Designing a nanobody against an Nlp family transcriptional regulator

The target, an Nlp family transcriptional regulator from Rhodobacterales: MSVDLQRHELIKFRLRSGGSSFAQVARTEGVLPSSVTVVSQGYRRSHRIQAAIARALGTTAQELFPERYPAKEDDMQK

The starting binder, a nanobody (VHH): DVQLVESGGGLVQPGGSLRLSCAASGFTFSSYDMGWFRQAPGKEREFIGAIFVKGGSTFYAVSEKGRFTISRDNSKNTLYLQMNSLRPEDTAVYYCAATKRVLFLESSVDYWGQGTLVTVSS

Co-folded model of the target and the binder:
């Protein structure tokens, strides 16, 4: 359940519609474009890259990738 | 108070066409991204496509083969789905959906319609 190519293509579409792209996200973060792509697809997880995609879309990583952020118990501890 | 009411479903022969409508009320239609899902018997509900407020752009599921066209008329608070070259596997209940969230994911839909049945009979 880690790969979601439908969501990946939707993210790509929404970035381009907003004047951005995975390549632009990669440039801003100083990472390879392929790293952004595989994180978006779900082959790899990275909060840094997920948050960068979310910022480019004007939302949060938790909203884009809810299955990658388990219930708030762990995030709210101390 | 919010309603999405689909219509235009029915029985159609393979190769035929149908146009579905979704009449919206109870919210500011023009400020919501709108889309279509369907659920075939015994299967999970699947995304068909969406039309977005910004730029009026459309996005279709990666599995879509170019037979369906989504449009909207904000003056009539109505979303449309034109379905061409229908096949028996298109038999399903078709659902209208609305969201203000960034992505049009099933988990992100704010409002659902009741569905309209399309039967494509060979």
């Amino acid at each position: 359940m880690s790969v979601d190519l439908q969501r990946h293509e939707l993210i790509k579409f929404r970035l381009r519609s907003g004047g951005s792209s995975f390549a632009q996200v990669a440039r801003t973060e100083g990472v390879l474009p392929s790293s952004v792509t595989v994180v978006s697809q779900g082959y790899r997880r990275s909060h840094r890259i997920q948050a960068a995609i979310a910022r480019a879309l004007g939302t949060t990583a938790q909203e884009l990738f809810p299955e990658r952020y388990p219930a708030k118990e762990d995030d709210m501890q101390k | 108070d919010v309603q999405l009411v689909e219509s235009g479903g029915g029985l159609v022969q393979p190769g035929g066409s149908l146009r579905l409508s979704c009449a919206a009320s109870g919210f500011t239609f023009s400020s919501y991204d709108m889309g279509w899902f369907r659920q075939a018997p015994g299967k999970e509900r699947e995304f068909i496509g969406a039309i977005f407020v910004k730029g009026g752009s459309t996005f279709y599921a990666v599995s879509e083969k170019g037979r369906f066209t989504i449009s909207r008329d904000n003056s009539k608070n109505t979303l449309y789905l034109q379905m061409n070259s229908l096949r028996p596997e298109d038999t399903a209940v078709y659902y209208c959906a609305a969201t203000k969230r960034v992505l049009f994911l099933e988990s992100s839909v704010d409002y659902w319609g009741q569905g309209t049945l399309v039967t494509v009979s060979s």

The site is mostly helical and draws on two parts of the target. One runs from Gln6 to Gly18 and sets hydrophobic Leu10, Ile11 and Phe13 among charged Arg7, Glu9 and Arg14. The other supplies Leu57, Glu63, Leu64 and Pro66, along with Thr59 in a loop.

In the starting binder, Asp33 of CDR1 forms a salt bridge with target Arg14, while Phe52 and Phe59 of CDR2 lie against target Phe13 and its neighbors. Framework residues Phe47 and Val62 meet target Gln6. CDR3 brings Val102, Leu103 and Leu105 to the interface and spans both parts of the site.

The structures and the effects on binding described here all come from computation, not from experiment. Each trial starts from the best design so far and is compared with it.

Trial 1. The mutation is Leu103→Phe in CDR3, where the leucine rests against target Arg7, Leu10, Ile11, Arg14 and Leu64. Predicted affinity is diminished relative to the starting design, so leucine stays. The phenylalanine reaches target Leu57 but gives up Arg7, and binder Val62 loses contact with target Glu9. Both side chains are hydrophobic, so the likely difficulty is shape: a flat, rigid ring may fit less well here than a smaller, branched chain.

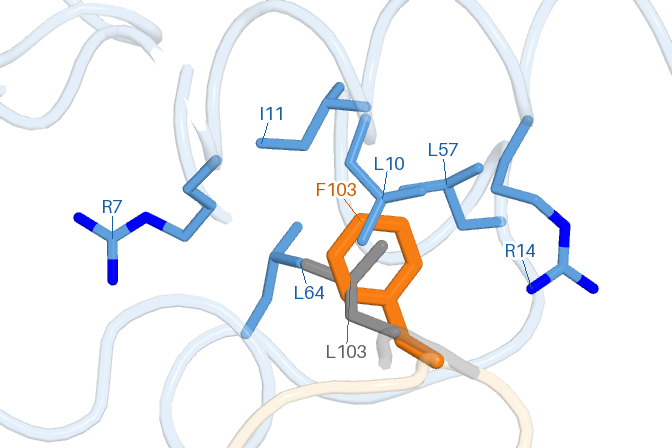
Leu103→Phe is shown with the old side chain in gray, the new one in orange, and target Arg7, Leu10, Ile11, Arg14, Leu57 and Leu64 in blue. The close-ups each come from a single predicted structure, whose polar contacts are dashed; the discussion ignores those that don't recur across predictions.

Trial 2. Phe59→Ala changes a CDR2 residue whose ring covers target Glu9, Leu10 and Phe13. The mutation is predicted to weaken binding greatly and is dropped. The binder can no longer be placed reliably on the target, so its new contacts are unknown. A methyl group probably cannot replace the broad nonpolar surface that the ring lays against this helix.

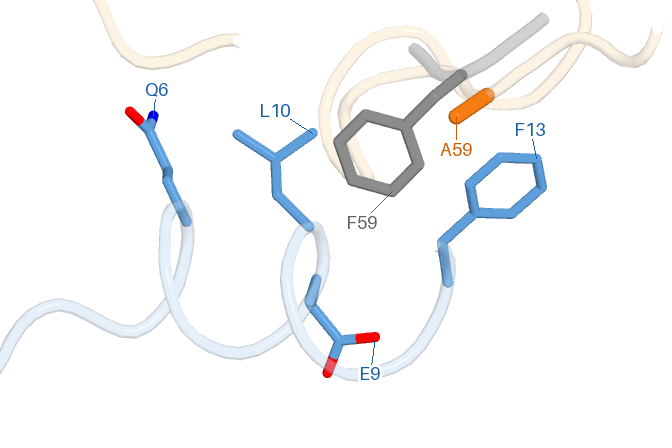
Phe59→Ala is shown with target Gln6, Glu9, Leu10 and Phe13.

Trial 3. Leu103→Trp replaces the CDR3 leucine that sits among target Arg7, Leu10, Ile11, Arg14 and Leu64. The modelled complex is likely looser than that of the starting design, which remains the best so far. The tryptophan only grazes target Leu10, Arg14, Leu57 and Leu64. Binder Val62 loses its backbone hydrogen bond to target Gln6 and its contact with Glu9, and binder Val102 leaves target Thr59. These scattered losses suggest that the indole is too large to settle in and shifts the whole binder.

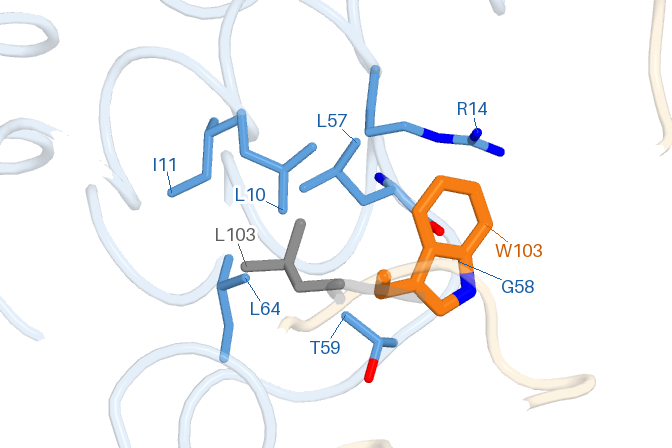
Leu103→Trp is shown with target residues including Leu10, Ile11, Arg14, Leu57 and Leu64.

Trial 4. Ser107→Tyr alters a CDR3 position that has no consistent contact with the target. Swapping in tyrosine is expected to give a stronger binder, and the mutation is carried forward. Tyr107 forms hydrogen bonds to target Arg7 and the backbone of Leu64, and it leans on Pro66. Binder Leu105 also gains contact with target Leu10. Tyrosine seems to span a gap that serine cannot, offering a ring to the proline and a hydroxyl to nearby polar groups.

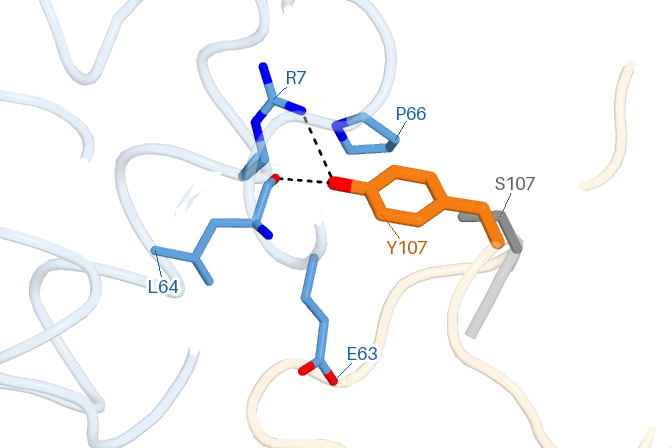
Ser107→Tyr is shown with target Arg7, Glu63, Leu64 and Pro66.

Trial 5. Phe104→Asn replaces a CDR3 ring that only brushes target Leu10. Computed affinity is lower than for the best design so far, and the mutation is not kept. The asparagine contacts target Leu64 and forms hydrogen bonds to the backbone of Glu63 and Leu64, while binder Leu105 picks up target Gln6. However, binder Val102 loses its backbone hydrogen bond to target Arg14, and binder Tyr107 loses its bonds to target Arg7 and Leu64. The new hydrogen bonds apparently come at the expense of more useful ones.

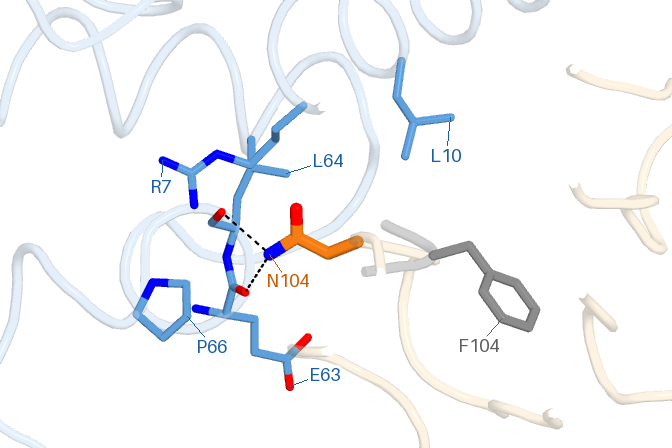
Phe104→Asn is shown with the old binder laid onto the new pose, beside target Arg7, Leu10, Glu63, Leu64 and Pro66.

Trial 6. Val102→Met and Phe104→Met are made together in CDR3. The valine touches target Leu57 and Thr59 and bonds through its backbone to Arg14, while the phenylalanine skims target Leu10. The pair is predicted to improve binding, and both mutations are kept. Met102 preserves the valine's contacts and also lies against target Arg14, whereas Met104 remains at the fringe of target Leu10. The longer, flexible chain at 102 is a plausible source of the gain, but neither mutation is tested alone, so the credit cannot be assigned.

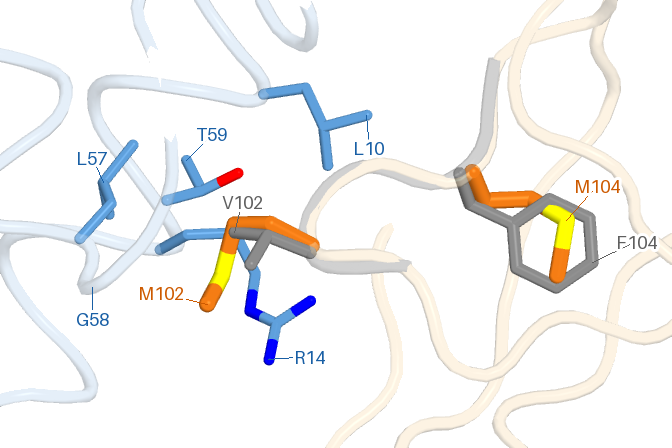
Val102→Met and Phe104→Met are shown with target Leu10, Arg14, Leu57, Gly58 and Thr59.

Trial 7. Leu103→Phe is now made in the altered CDR3, where the leucine contacts target Arg7, Leu10, Ile11 and Leu64. The complex is predicted to be far looser than with the best design so far, so leucine is retained. No dependable binding arrangement emerges. As in the earlier trials at this position, an aromatic ring probably fits poorly, and the changes nearby have evidently not made room for it.

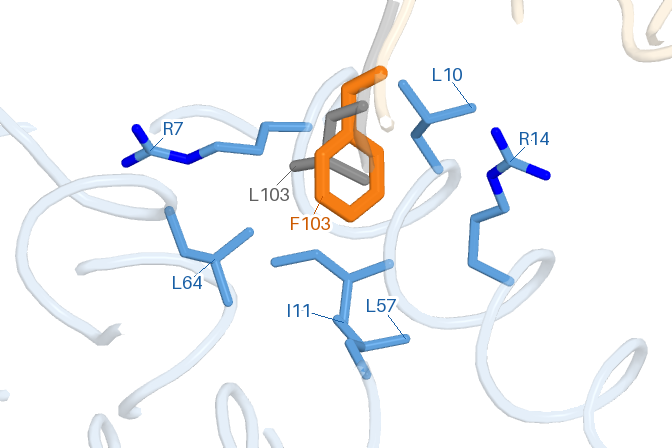
Leu103→Phe is shown with target Arg7, Leu10, Ile11, Arg14, Leu57 and Leu64.

Trial 8. Thr58→Asp in CDR2 is paired with Met104→Trp in CDR3. The old residues make only glancing contact, with target Phe13 and Leu10 respectively. Swapping in this pair is expected to leave a much weaker binder, and both mutations are discarded. The binder's position is too uncertain for contacts to explain the result. A charge near a hydrophobic patch, a bulky indole in the loop, or both could be responsible.

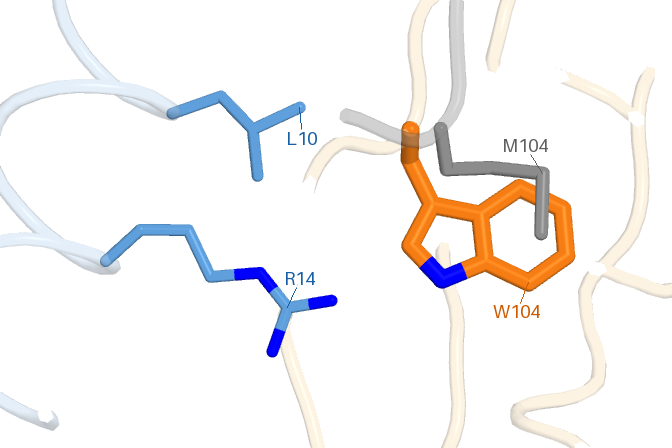
Met104→Trp is shown with target Leu10 and Arg14.

Trial 9. Arg101→Lys exchanges one positive CDR3 residue for another, at a position where the arginine hardly touches target Glu63. Predicted affinity is improved over the best design so far, and lysine is adopted. Lys101 settles against target Glu63, although no salt bridge is modelled. Because the charge is unchanged, the benefit probably comes from fit, with the slimmer lysine tip easier to accommodate than a broad guanidinium group.

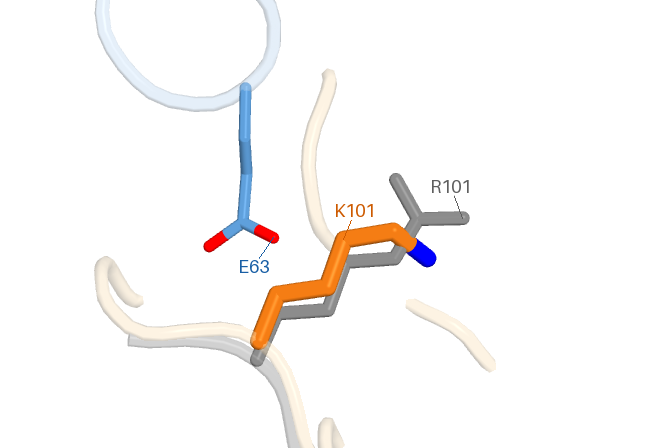
Arg101→Lys is shown with target Glu63.

Trial 10. The mutation is Met102→Arg in CDR3. The methionine now lies against target Arg14, Leu57, Thr59 and Leu64, and its backbone forms hydrogen bonds to Arg14 and Glu63. The change is predicted to weaken binding, so methionine stays. Arginine keeps those bonds and the Thr59 contact, and adds a hydrogen bond to the backbone of target Leu57, but it no longer packs against Arg14, Leu57 or Leu64. Binder Leu103 trades target Arg7 for Arg14. Lost nonpolar contact, perhaps with repulsion from target Arg14, likely outweighs the added bond.

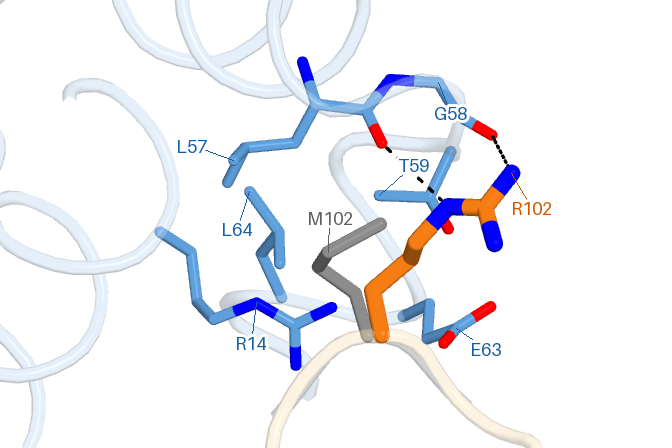
Met102→Arg is shown with target Arg14, Leu57, Gly58, Thr59, Glu63 and Leu64.

Trial 11. Thr58→Ile changes the CDR2 threonine at the edge of target Phe13. The modelled complex is likely about as tight as with the best design so far, and threonine is retained. Isoleucine also makes only slight contact with Phe13. Binder Phe52 gains contact with target Leu10, and binder Ser57 with target Phe13, without evident benefit. Position 58 may be too peripheral for added hydrophobicity to help.

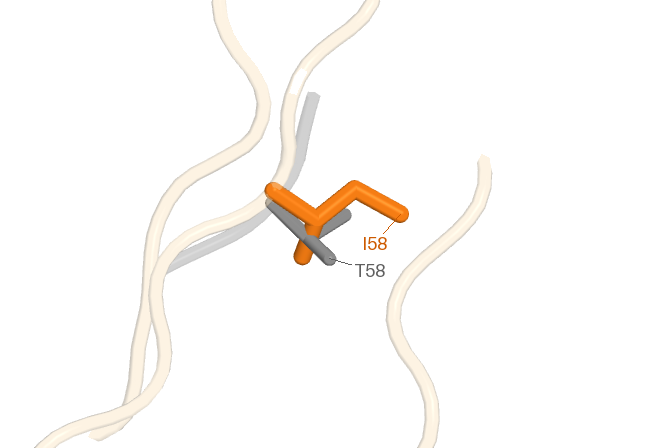
Thr58→Ile is shown with no target residue near enough to be drawn.

Trial 12. Gly55→Asp adds a side chain at a CDR2 position with no lasting target contact. Swapping in aspartate is expected to leave a roughly equal binder, and the mutation is not carried forward. Asp55 does form a hydrogen bond with target Ser17. Such a bond at the rim of a site may bring little, since both partners could otherwise bond to water.

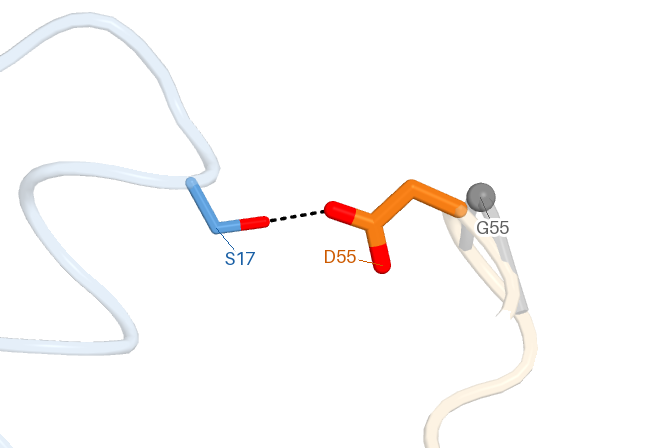
Gly55→Asp is shown with target Ser17.

Trial 13. Lys101→Ala shortens the CDR3 side chain that lies against target Glu63. Computed affinity is sharply diminished relative to the best design so far, and lysine stays. Alanine makes no stable contact with the target. Binder Met102 loses its backbone hydrogen bond to target Glu63 and its contact with Leu64, and binder Leu103 shifts from target Arg7 to Arg14. The lysine therefore seems to help position the neighboring loop residues, possibly aided by its attraction to the glutamate.

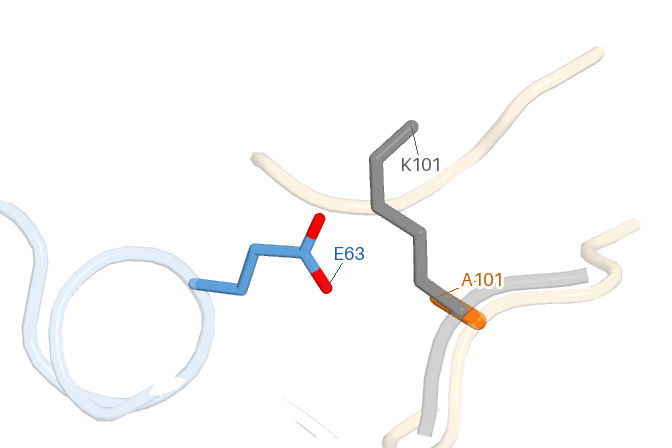
Lys101→Ala is shown with target Glu63.

Trial 14. Met102→Glu replaces the CDR3 methionine that contacts target Arg14, Leu57, Thr59 and Leu64 and bonds through its backbone to Arg14 and Glu63. The mutation is predicted to weaken binding and is dropped. Glutamate forms a salt bridge with target Arg14, keeps the backbone bond to it, and still touches Leu57 and Thr59. Binder Leu103 also gains contact with target Arg14. Yet position 102 loses the Glu63 bond and its packing against Arg14 and Leu64. Since both charges fare worse than methionine, this spot probably prefers a nonpolar chain.

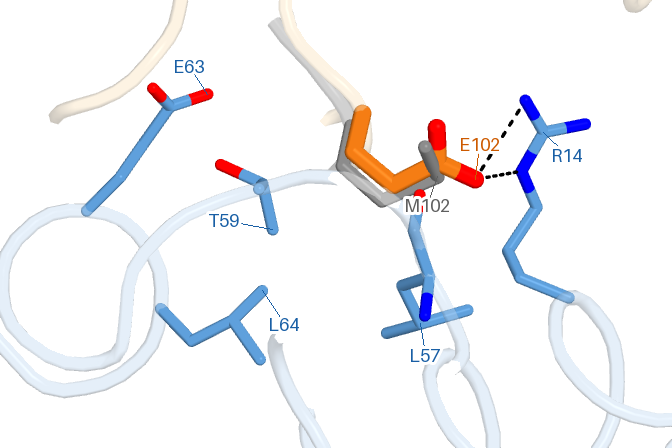
Met102→Glu is shown with target Arg14, Leu57, Thr59, Glu63 and Leu64.

Trial 15. Leu105→Gly changes a CDR3 residue that rests on target Arg7 and Leu10. The complex is predicted to be much looser than with the best design so far, so leucine is kept. The binder finds no well-defined position on the target. Glycine removes a hydrophobic side chain and makes the backbone more flexible, and either effect could account for the loss.

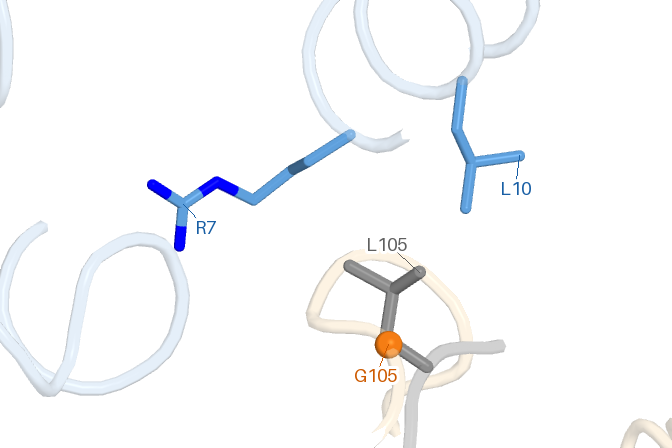
Leu105→Gly is shown with target Arg7 and Leu10.

Trial 16. Leu103→Tyr replaces the CDR3 leucine lying among target Arg7, Leu10, Ile11 and Leu64. Swapping in tyrosine is expected to give a far weaker binder, and the mutation is rejected. The ring keeps the leucine's contacts except for Arg7. Binder Lys101 leaves target Glu63, and binder Met102 loses its packing against target Arg14 and its backbone bond to Glu63. As with phenylalanine and tryptophan, the likely cause is a ring that fits poorly and displaces other parts of the binder.

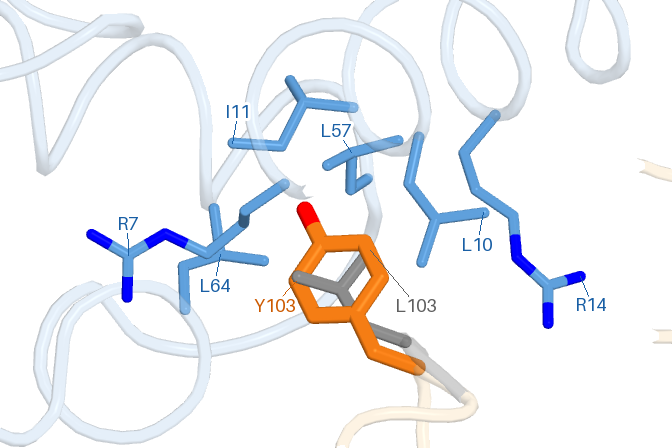
Leu103→Tyr is shown with target Arg7, Leu10, Ile11, Arg14, Leu57 and Leu64.

The best design overall: DVQLVESGGGLVQPGGSLRLSCAASGFTFSSYDMGWFRQAPGKEREFIGAIFVKGGSTFYAVSEKGRFTISRDNSKNTLYLQMNSLRPEDTAVYYCAATKKMLMLEYSVDYWGQGTLVTVSS

It carries Arg101→Lys, Val102→Met, Phe104→Met and Ser107→Tyr, all in CDR3. It is predicted to bind far better than the starting nanobody, and its interface is modelled with confidence.

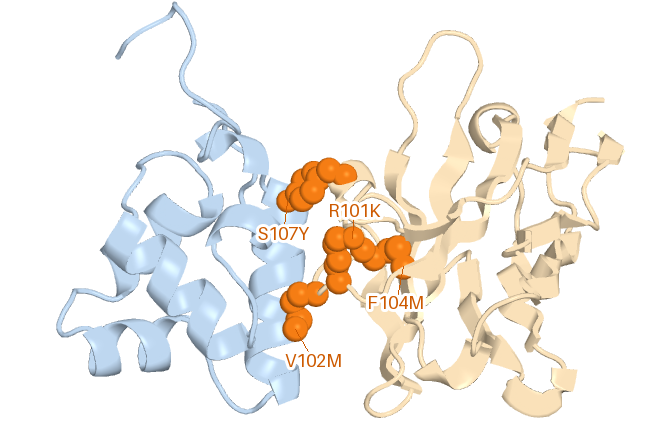
The whole final complex is shown with the target in pale blue, the binder in pale orange, and the side chains that differ from the start as orange spheres.

The predictions favor a binder that covers the target's hydrophobic surface around Leu10, Ile11, Leu57 and Leu64 with nonpolar, nonaromatic CDR3 side chains: methionine at 102 and leucine at 103 and 105. On either side, they favor lysine at 101 against target Glu63 and tyrosine at 107 reaching target Arg7, Leu64 and Pro66. In CDR2, they favor keeping the ring of Phe59 over target Glu9, Leu10 and Phe13. Binder Asp33, Phe47, Phe52 and Val62 complete the interface, although no trial tests alternatives to them.

The predictions disfavor aromatic rings at binder position 103, either charge at 102, asparagine at 104, and the combination of Asp58 with Trp104. They strongly disfavor stripping the side chain at 59, 101 or 105. Isoleucine at 58 and aspartate at 55 make little computed difference. Against this target, a new hydrogen bond or salt bridge is not expected to help if it costs the packing and backbone bonds that CDR3 already makes.